Designing a minibinder for O-acetylhomoserine sulfhydrylase

The target is O-acetylhomoserine sulfhydrylase from Paracoccaceae, possibly one domain of it.

Target sequence: MGGYSDEFLKKVLTDARVIAVVGVSPNPIRPSHYVARYLALRGKRVIPVNPGHAGQRLFGEEVYPDLAAIPSDVPVDMVDIFRRSDHVPPIVDDALAALPQLRTVWMQIGVRHAAAAERAEAAGVEVIQDRCPKIEYQRLFGELRMGGFATGIISSKL

Starting binder: DFLEEFERIAKEYLKKYGDDDKALEKIYKLFEKEVKKRFPGDPEKMEKMIDLFQYLLIEFMKYE

Folding the sequences together gives this model.
């Protein structure tokens, strides 16, 4: 996957309203928690999904064990994945089967699966791989306080 | 410049202590201590450096 244009990412992040976060942690020090919290603070409805924490509450919502358990009247339009890349295909299959309003699958930094992305795209779903929606939102909407932290700017990491 | 210094510090802590919850809590405290040492009485700089740590953690985490 090459790059994504700023225009595309900005549109995706603006349009997303109800985001299911798969692999969310209740521990606020973990990225899967504070990224999800950030999206909630930006006015998104965050639906936490993690079988290990099902029944707990996060971000004003019940934690669901999987995407199929989300009530059908919840209009999830984005799935944000914090799981190992080889675990992505069944998550995408569940998302396509269970979420009729799904517009976007977003795979976190370090998460990518080309075949799963192709499958989602064939169903008309936009796919973003190996990116962080918090980092992209901060970069695109002028909120990144340390200007050198945009994706790919800290050269010592690449 | 100081961004590269603190990036190196955070990476060395991650290598030394690992990245489970206990390790991350310890690393966070050590990192905050280093920032306070370098920028005493500067809450704005502390906030920026915590943002750096969170950014680095996003880049370094492995998911299950």
């Amino acid at each position: 996957m090459g790059g994504y244009s700023d225009e595309f990412l900005k549109k995706v992040l603006t349009d997303a309203r109800v985001i299911a976060v798969v692999g969310v942690s209740p521990n606020p020090i973990r990225p899967s928690h504070y990224v999800a919290r950030y999206l909630a603070l930006r006015g998104k409805r965050v639906i936490p999904v993690n079988p290990g924490h099902a029944g707990q509450r996060l971000f004003g919502e019940e934690v669901y064990p999987d995407l199929a358990a989300i009530p059908s009247d919840v209009p999830v339009d984005m799935v944000d994945i914090f799981r190992r890349s080889d675990h992505v295909p069944p998550i995408v299959d569940d998302a396509l089967a269970a979420l009729p309003q799904l517009r976007t699958v977003w795979m976190q930094i370090g998460v990518r699966h080309a075949a799963a992305a192709e499958r989602a795209e064939a169903a008309g779903v936009e796919v973003i791989q190996d990116r962080c929606p918090k980092i992209e939102y901060q970069r695109l909407f002028g909120e990144l306080r340390m200007g050198g932290f945009a994706t790919g700017i800290i050269s010592s990491k690449l | 410049d100081f961004l590269e210094e603190f990036e190196r510090i955070a990476k060395e802590y991650l290598k030394k202590y690992g990245d489970d919850d206990k390790a991350l809590e310890k690393i966070y405290k050590l990192f905050e201590k280093e920032v306070k040492k370098r920028f005493p009485g500067d809450p704005e700089k502390m906030e920026k450096m915590i943002d750096l740590f969170q950014y680095l953690l996003i880049e370094f985490m492995k998911y299950e």

All structures here are computer models, and the binding outcomes are predicted from them rather than measured.

1. What does p.Lys48Arg + p.Tyr55Arg do? In the binder's third helix, Lys48 rests on the target's Met146 and Tyr55 on its Ile135 and Ile154. Predicted binding is essentially unchanged, so the parent sequence stays. Arg48 finds no lasting partner, while Arg55 keeps the Ile135 contact and hydrogen-bonds to the target's Gln138. The binder shifts, bringing its Asp51 to the target's Lys134 and Gln138, so gains may offset losses.

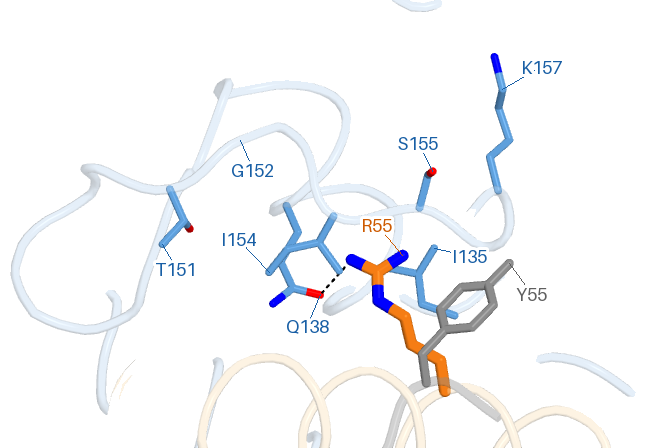
The p.Tyr55Arg edit near target Ile135, Gln138 and Ile154, with the old side chain gray, the new one orange and target residues blue. In every panel, a dashed line is a polar contact in that particular model; the text follows the consensus of the predictions, so the two can differ.

2. How does p.Tyr55Asn fare, replacing the ring that lies against the target's isoleucines? It is expected to enhance affinity and enters the parent sequence. Asn55 still touches Ile135 and hydrogen-bonds to the target's Lys134 and Gln138. In the shifted pose, binder Asp51 engages both too, with a salt bridge to the lysine. A compact amide probably suits this polar patch better than a bulky ring.

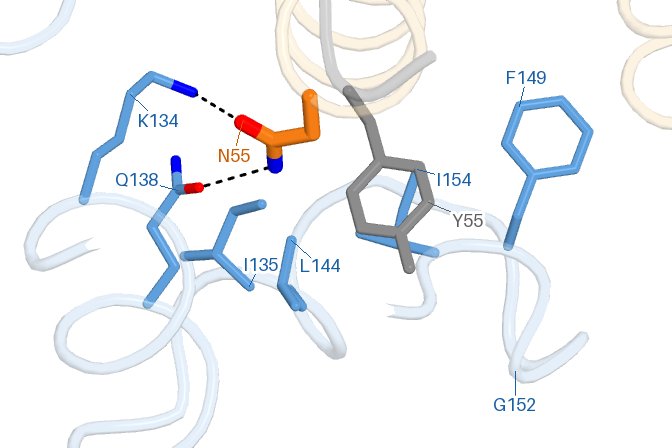
The p.Tyr55Asn edit with target Lys134, Ile135 and Gln138.

3. What follows from p.Gln54Leu + p.Glu59Arg, in the same helix? Gln54 lies against the target's Tyr34, with a backbone hydrogen bond, and Glu59 only grazes its Ile109, Ile135 and Lys157. The pair is predicted to be advantageous, and both edits are kept. Leu54 preserves the Tyr34 contacts, Arg59 stays peripheral, and the binder repositions so that its Glu47 meets the target's Thr151. Leucine may suit the aromatic neighbor better, but neither edit is tested alone.

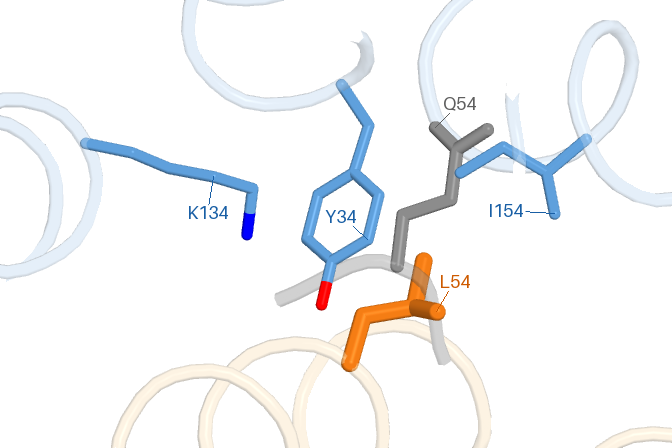
The p.Gln54Leu edit with target Tyr34, Lys134 and Ile154.

4. Is p.Asp51Gln + p.Tyr63Pro a help or a hindrance? Asp51 bonds to the target's Lys134 and Gln138, while Tyr63, in the binder's tail, sits against target Phe82, Arg83, Gln108 and Val111. The variant ranks lower and is set aside. Gln51 hydrogen-bonds to Lys134 and touches the target's Met146, but cannot form a salt bridge. Pro63 reaches only Arg83 and Val111, and binder Glu64 loses its backbone bond to the target's Arg84. Either edit could be responsible.

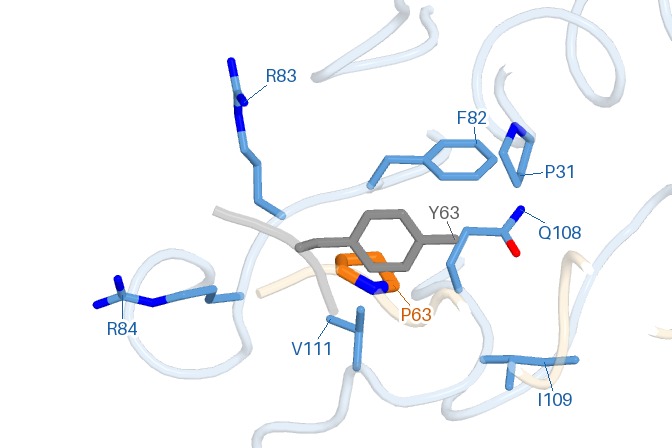
The p.Tyr63Pro edit with target Phe82, Arg83, Gln108 and Val111.

5. What about p.Leu24Asp + p.Asn55Asp? Leu24, in the second helix, covers the target's Ile29 and Arg30, and Asn55 bonds to its Lys134 and Gln138. This is predicted to be severely damaging, and the parent sequence stands. The aspartates form salt bridges with Arg30 and Lys134, respectively, but no longer hold Ile29 or Gln138. Binder Asp19 and Asp21 also let go of the target's Asn27–Arg30 loop. Crowding acidic groups together may cost more than the new bridges return.

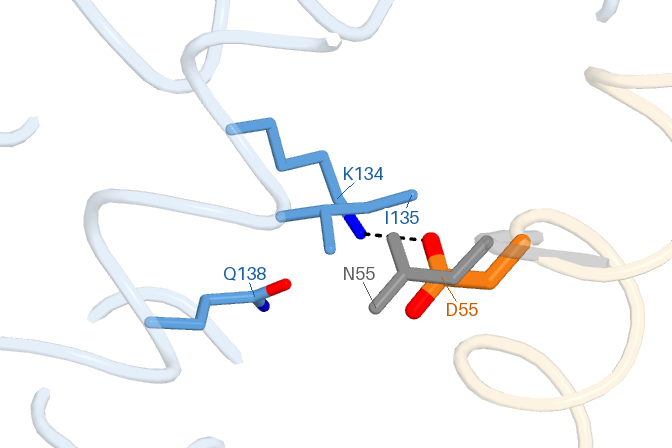
The p.Asn55Asp edit with target Lys134, Ile135 and Gln138.

6. What happens with p.Asn55Arg alone, at the amide that links the target's Lys134 and Gln138? Predicted binding is greatly reduced, and asparagine stays. Arg55 touches the target's Ile135 but makes neither hydrogen bond. A long, positive side chain probably fits poorly beside Lys134. This is compatible with trial 1, where arginine was compared with tyrosine, which also lacked those bonds.

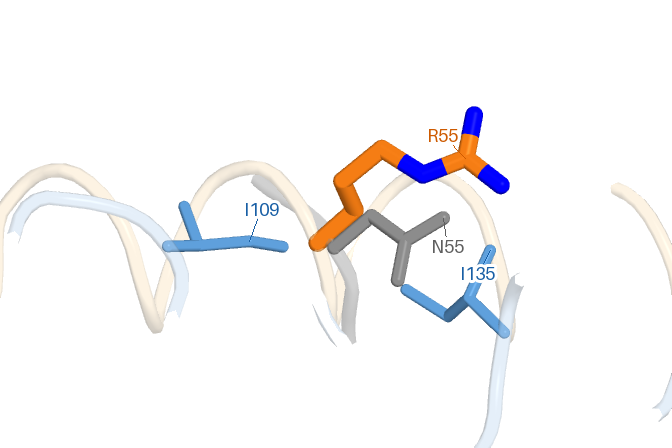
The p.Asn55Arg edit with target Ile109 and Ile135, the old binder laid onto the new pose.

7. Where does p.Asp21Gln + p.Tyr63Glu lead? Asp21, in the second helix, hydrogen-bonds to the target's Asn27 and pairs with its Arg30, while Tyr63 fills the site by target Phe82 and Val111. The design ranks far lower and is dropped. Gln21 merely touches Asn27. Glu63 retains the target's Phe82 and Arg83 but loses Gln108 and Val111, and the tail's backbone bond to target Arg84 disappears. Weakening two separate anchors plausibly explains the size of the drop.

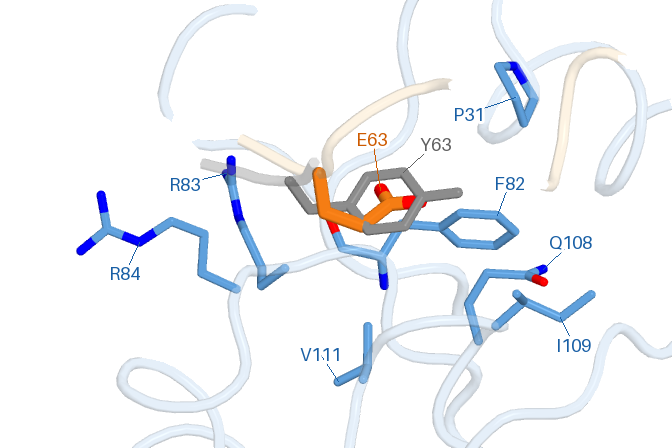
The p.Tyr63Glu edit with target Phe82, Arg83, Gln108 and Val111.

8. Does p.Asp20Glu + p.Glu47Asp make a difference? Asp20, in a binder loop, brushes the target's Arg30, and Glu47, in the third helix, rests on its Thr151. The pair is predicted to be tolerated, leaving the parent sequence as it is. The longer Glu20 forms a salt bridge with Arg30, but binder Asp19 loses its bond there and Asp47 scarcely reaches the target. These effects may cancel.

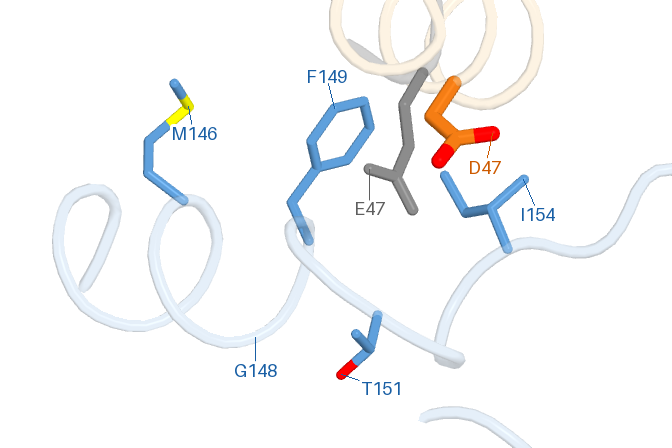
The p.Glu47Asp edit with target Phe149, Thr151 and Ile154.

9. How about p.Glu47Asn + p.Lys62Pro? Glu47 contacts the target's Thr151, whereas Lys62, in the tail, has no stable partner. The edits are expected to reduce affinity and are discarded. Neither new residue makes a lasting contact. Since aspartate was tolerated at 47, the lost charge or a proline-stiffened tail might be the cause, but the contacts do not settle it.

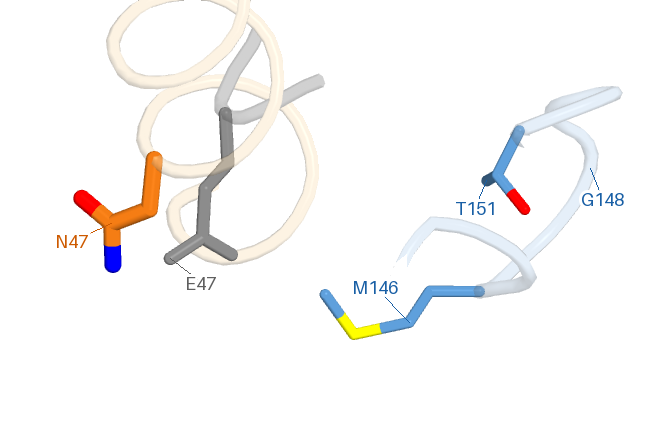
The p.Glu47Asn edit with target Met146, Gly148 and Thr151.

10. What comes of p.Asp51Thr + p.Leu54Ile? Asp51 holds the target's Lys134 and Gln138, and Leu54 its Tyr34. Predicted binding is reduced, so neither edit is kept. Thr51 loses both partners, and Ile54 touches Tyr34 without the backbone hydrogen bond. The missing bonds are a likely cause, and these beta-branched residues also tend to suit helices less well.

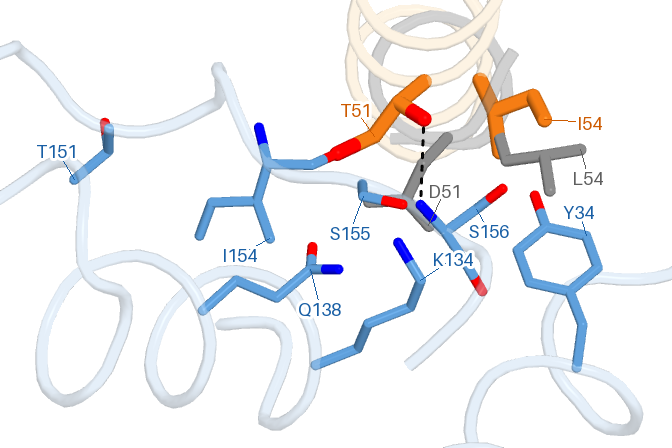
The p.Asp51Thr and p.Leu54Ile edits with target Tyr34, Lys134 and Gln138.

11. What is the effect of p.Tyr28Leu + p.Asn55Glu? Tyr28, in the second helix, leans on the target's Ile29 and Leu158, and Asn55 bonds to its Lys134 and Gln138. The variant ranks lower and is not adopted. Leu28 keeps only Ile29, and Glu55 only the target's Ile135. Binder Asp51 also loses its bonds, though Glu47 gains a salt bridge to target Arg145. The longer acid may disrupt the polar network, but its role is not isolated.

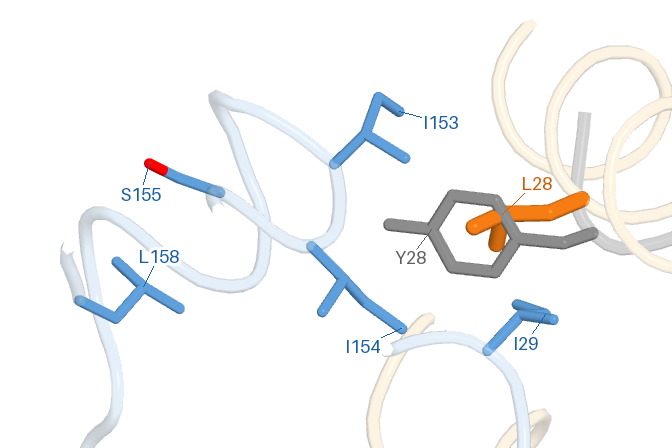
The p.Tyr28Leu edit with target Ile29, Ile154 and Leu158.

12. How does p.Tyr28Gln + p.Leu56Val compare? Tyr28 touches the target's Ile29 and Leu158, while Leu56, in the third helix, makes no regular contact. Predicted binding is improved, and both edits join the parent sequence. Gln28 lies against the target's Ile29 and Ile154 and hydrogen-bonds to the Ile29 backbone. Val56 remains off the interface. Glutamine's mix of packing and bonding may help, although an indirect effect of valine cannot be excluded.

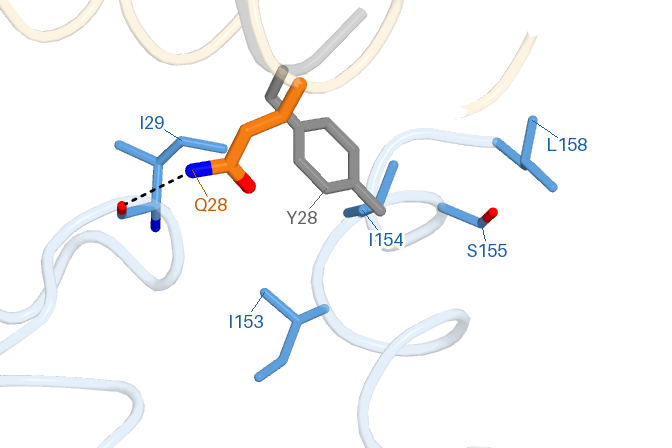
The p.Tyr28Gln edit with target Ile29, Ile154 and Leu158.

13. What does p.Gln28His + p.Glu47Asp bring? Gln28 engages the target's Ile29 and Ile154. In the current parent's model, Glu47 lies along target Gly148 to Thr151, hydrogen-bonding to the backbone and to threonine. The design ranks about level, and the parent sequence remains. His28 keeps only its packing on Ile29, and Asp47 only Gly148. The lost bonds therefore seem dispensable, for reasons the contacts leave unclear.

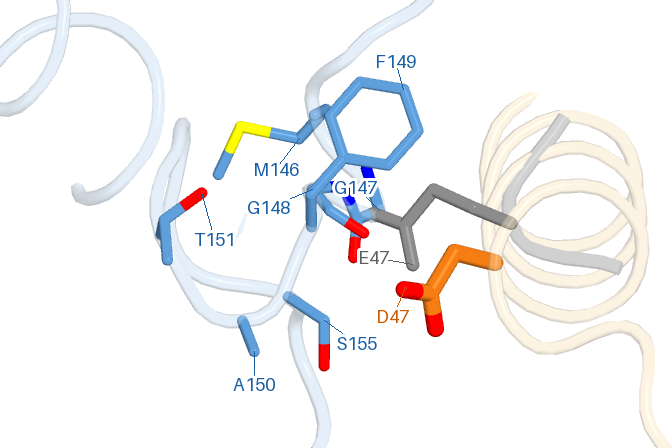
The p.Glu47Asp edit with target Gly148, Phe149, Ala150 and Thr151.

14. Does p.Glu44Lys + p.Glu47Asp alter the picture? Glu44, in the third helix, pairs with the target's Arg145, and Glu47 binds the stretch just beyond. Predicted binding is about the same, and nothing is carried forward. Lys44 has no settled partner and Asp47 only skims the target's Gly147 and Gly148. This loop may be too flexible to reward specific bonds.

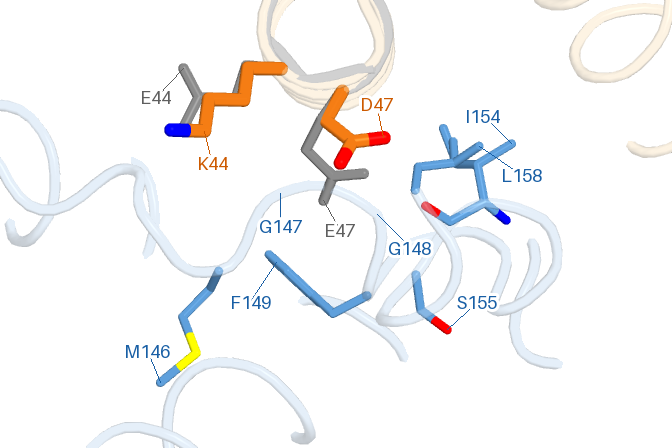
The p.Glu47Asp and p.Glu44Lys edits with target Met146, Gly147 and Gly148.

15. And p.Glu44Asp alone, shortening the acid that reaches the target's Arg145? It is predicted to be tolerated, and the parent sequence keeps glutamate. Asp44 loses the salt bridge, which again suggests that this pairing contributes little.

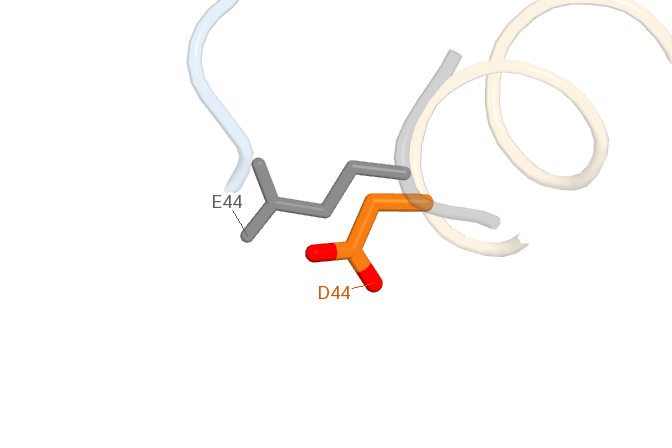
The p.Glu44Asp edit, with the old binder laid onto the new pose and no target residue close enough to draw.

16. What results from p.Asp51Val + p.Glu64Asp? Asp51 bonds to the target's Lys134 and Gln138, and the terminal Glu64 to its Arg84, backbone to backbone. The pair is expected to reduce affinity and is left out. Asp64 preserves the backbone bond, whereas Val51 hardly touches its neighbors. Losing Asp51 is the likelier cause, consistent with its other replacements.

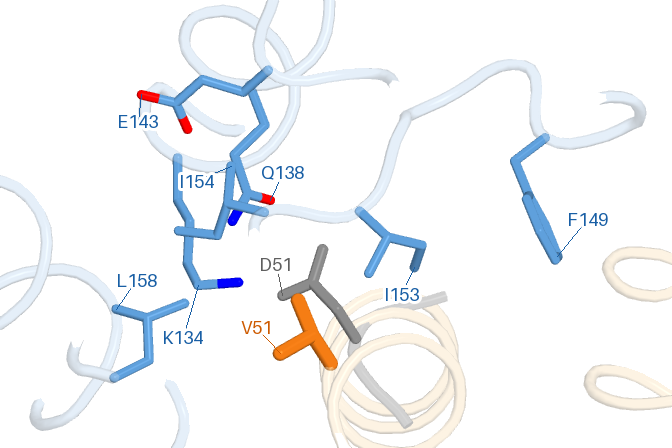
The p.Asp51Val edit with target Lys134, Gln138 and Ile154.

The best design comes from trial 12 and carries p.Tyr28Gln + p.Gln54Leu + p.Tyr55Asn + p.Leu56Val + p.Glu59Arg. It ranks far above the start, with a confidently predicted interface.

Final binder: DFLEEFERIAKEYLKKYGDDDKALEKIQKLFEKEVKKRFPGDPEKMEKMIDLFLNVLIRFMKYE

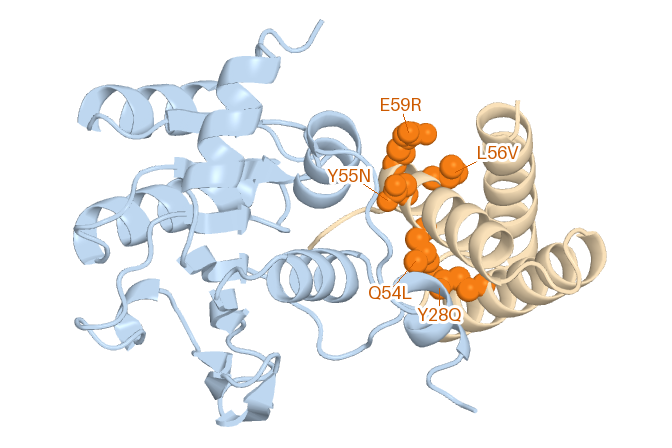
The final complex, target pale blue and binder pale orange, with side chains that differ from the start as orange spheres.

The predictions favor short polar side chains facing the target's Lys134 and Gln138: asparagine at binder position 55, the best-supported choice, and aspartate at 51. Nearby, binder Leu54 and Ile58 supply nonpolar packing around the target's Tyr34, though Ile58 is never varied. The favored design also places Asp21, Leu24 and Gln28 against the target's Asn27–Arg30 loop, and the Tyr63 ring by its Phe82 and Val111. Binder positions 44 and 47 are more forgiving, with 47 accepting either acid.

The predictions disfavor arginine at 55. On evidence from paired edits only, they also disfavor acids at 24 or 55, removing the charge at 21 or 51, and losing the ring at 63. An extra salt bridge does not by itself improve predicted binding.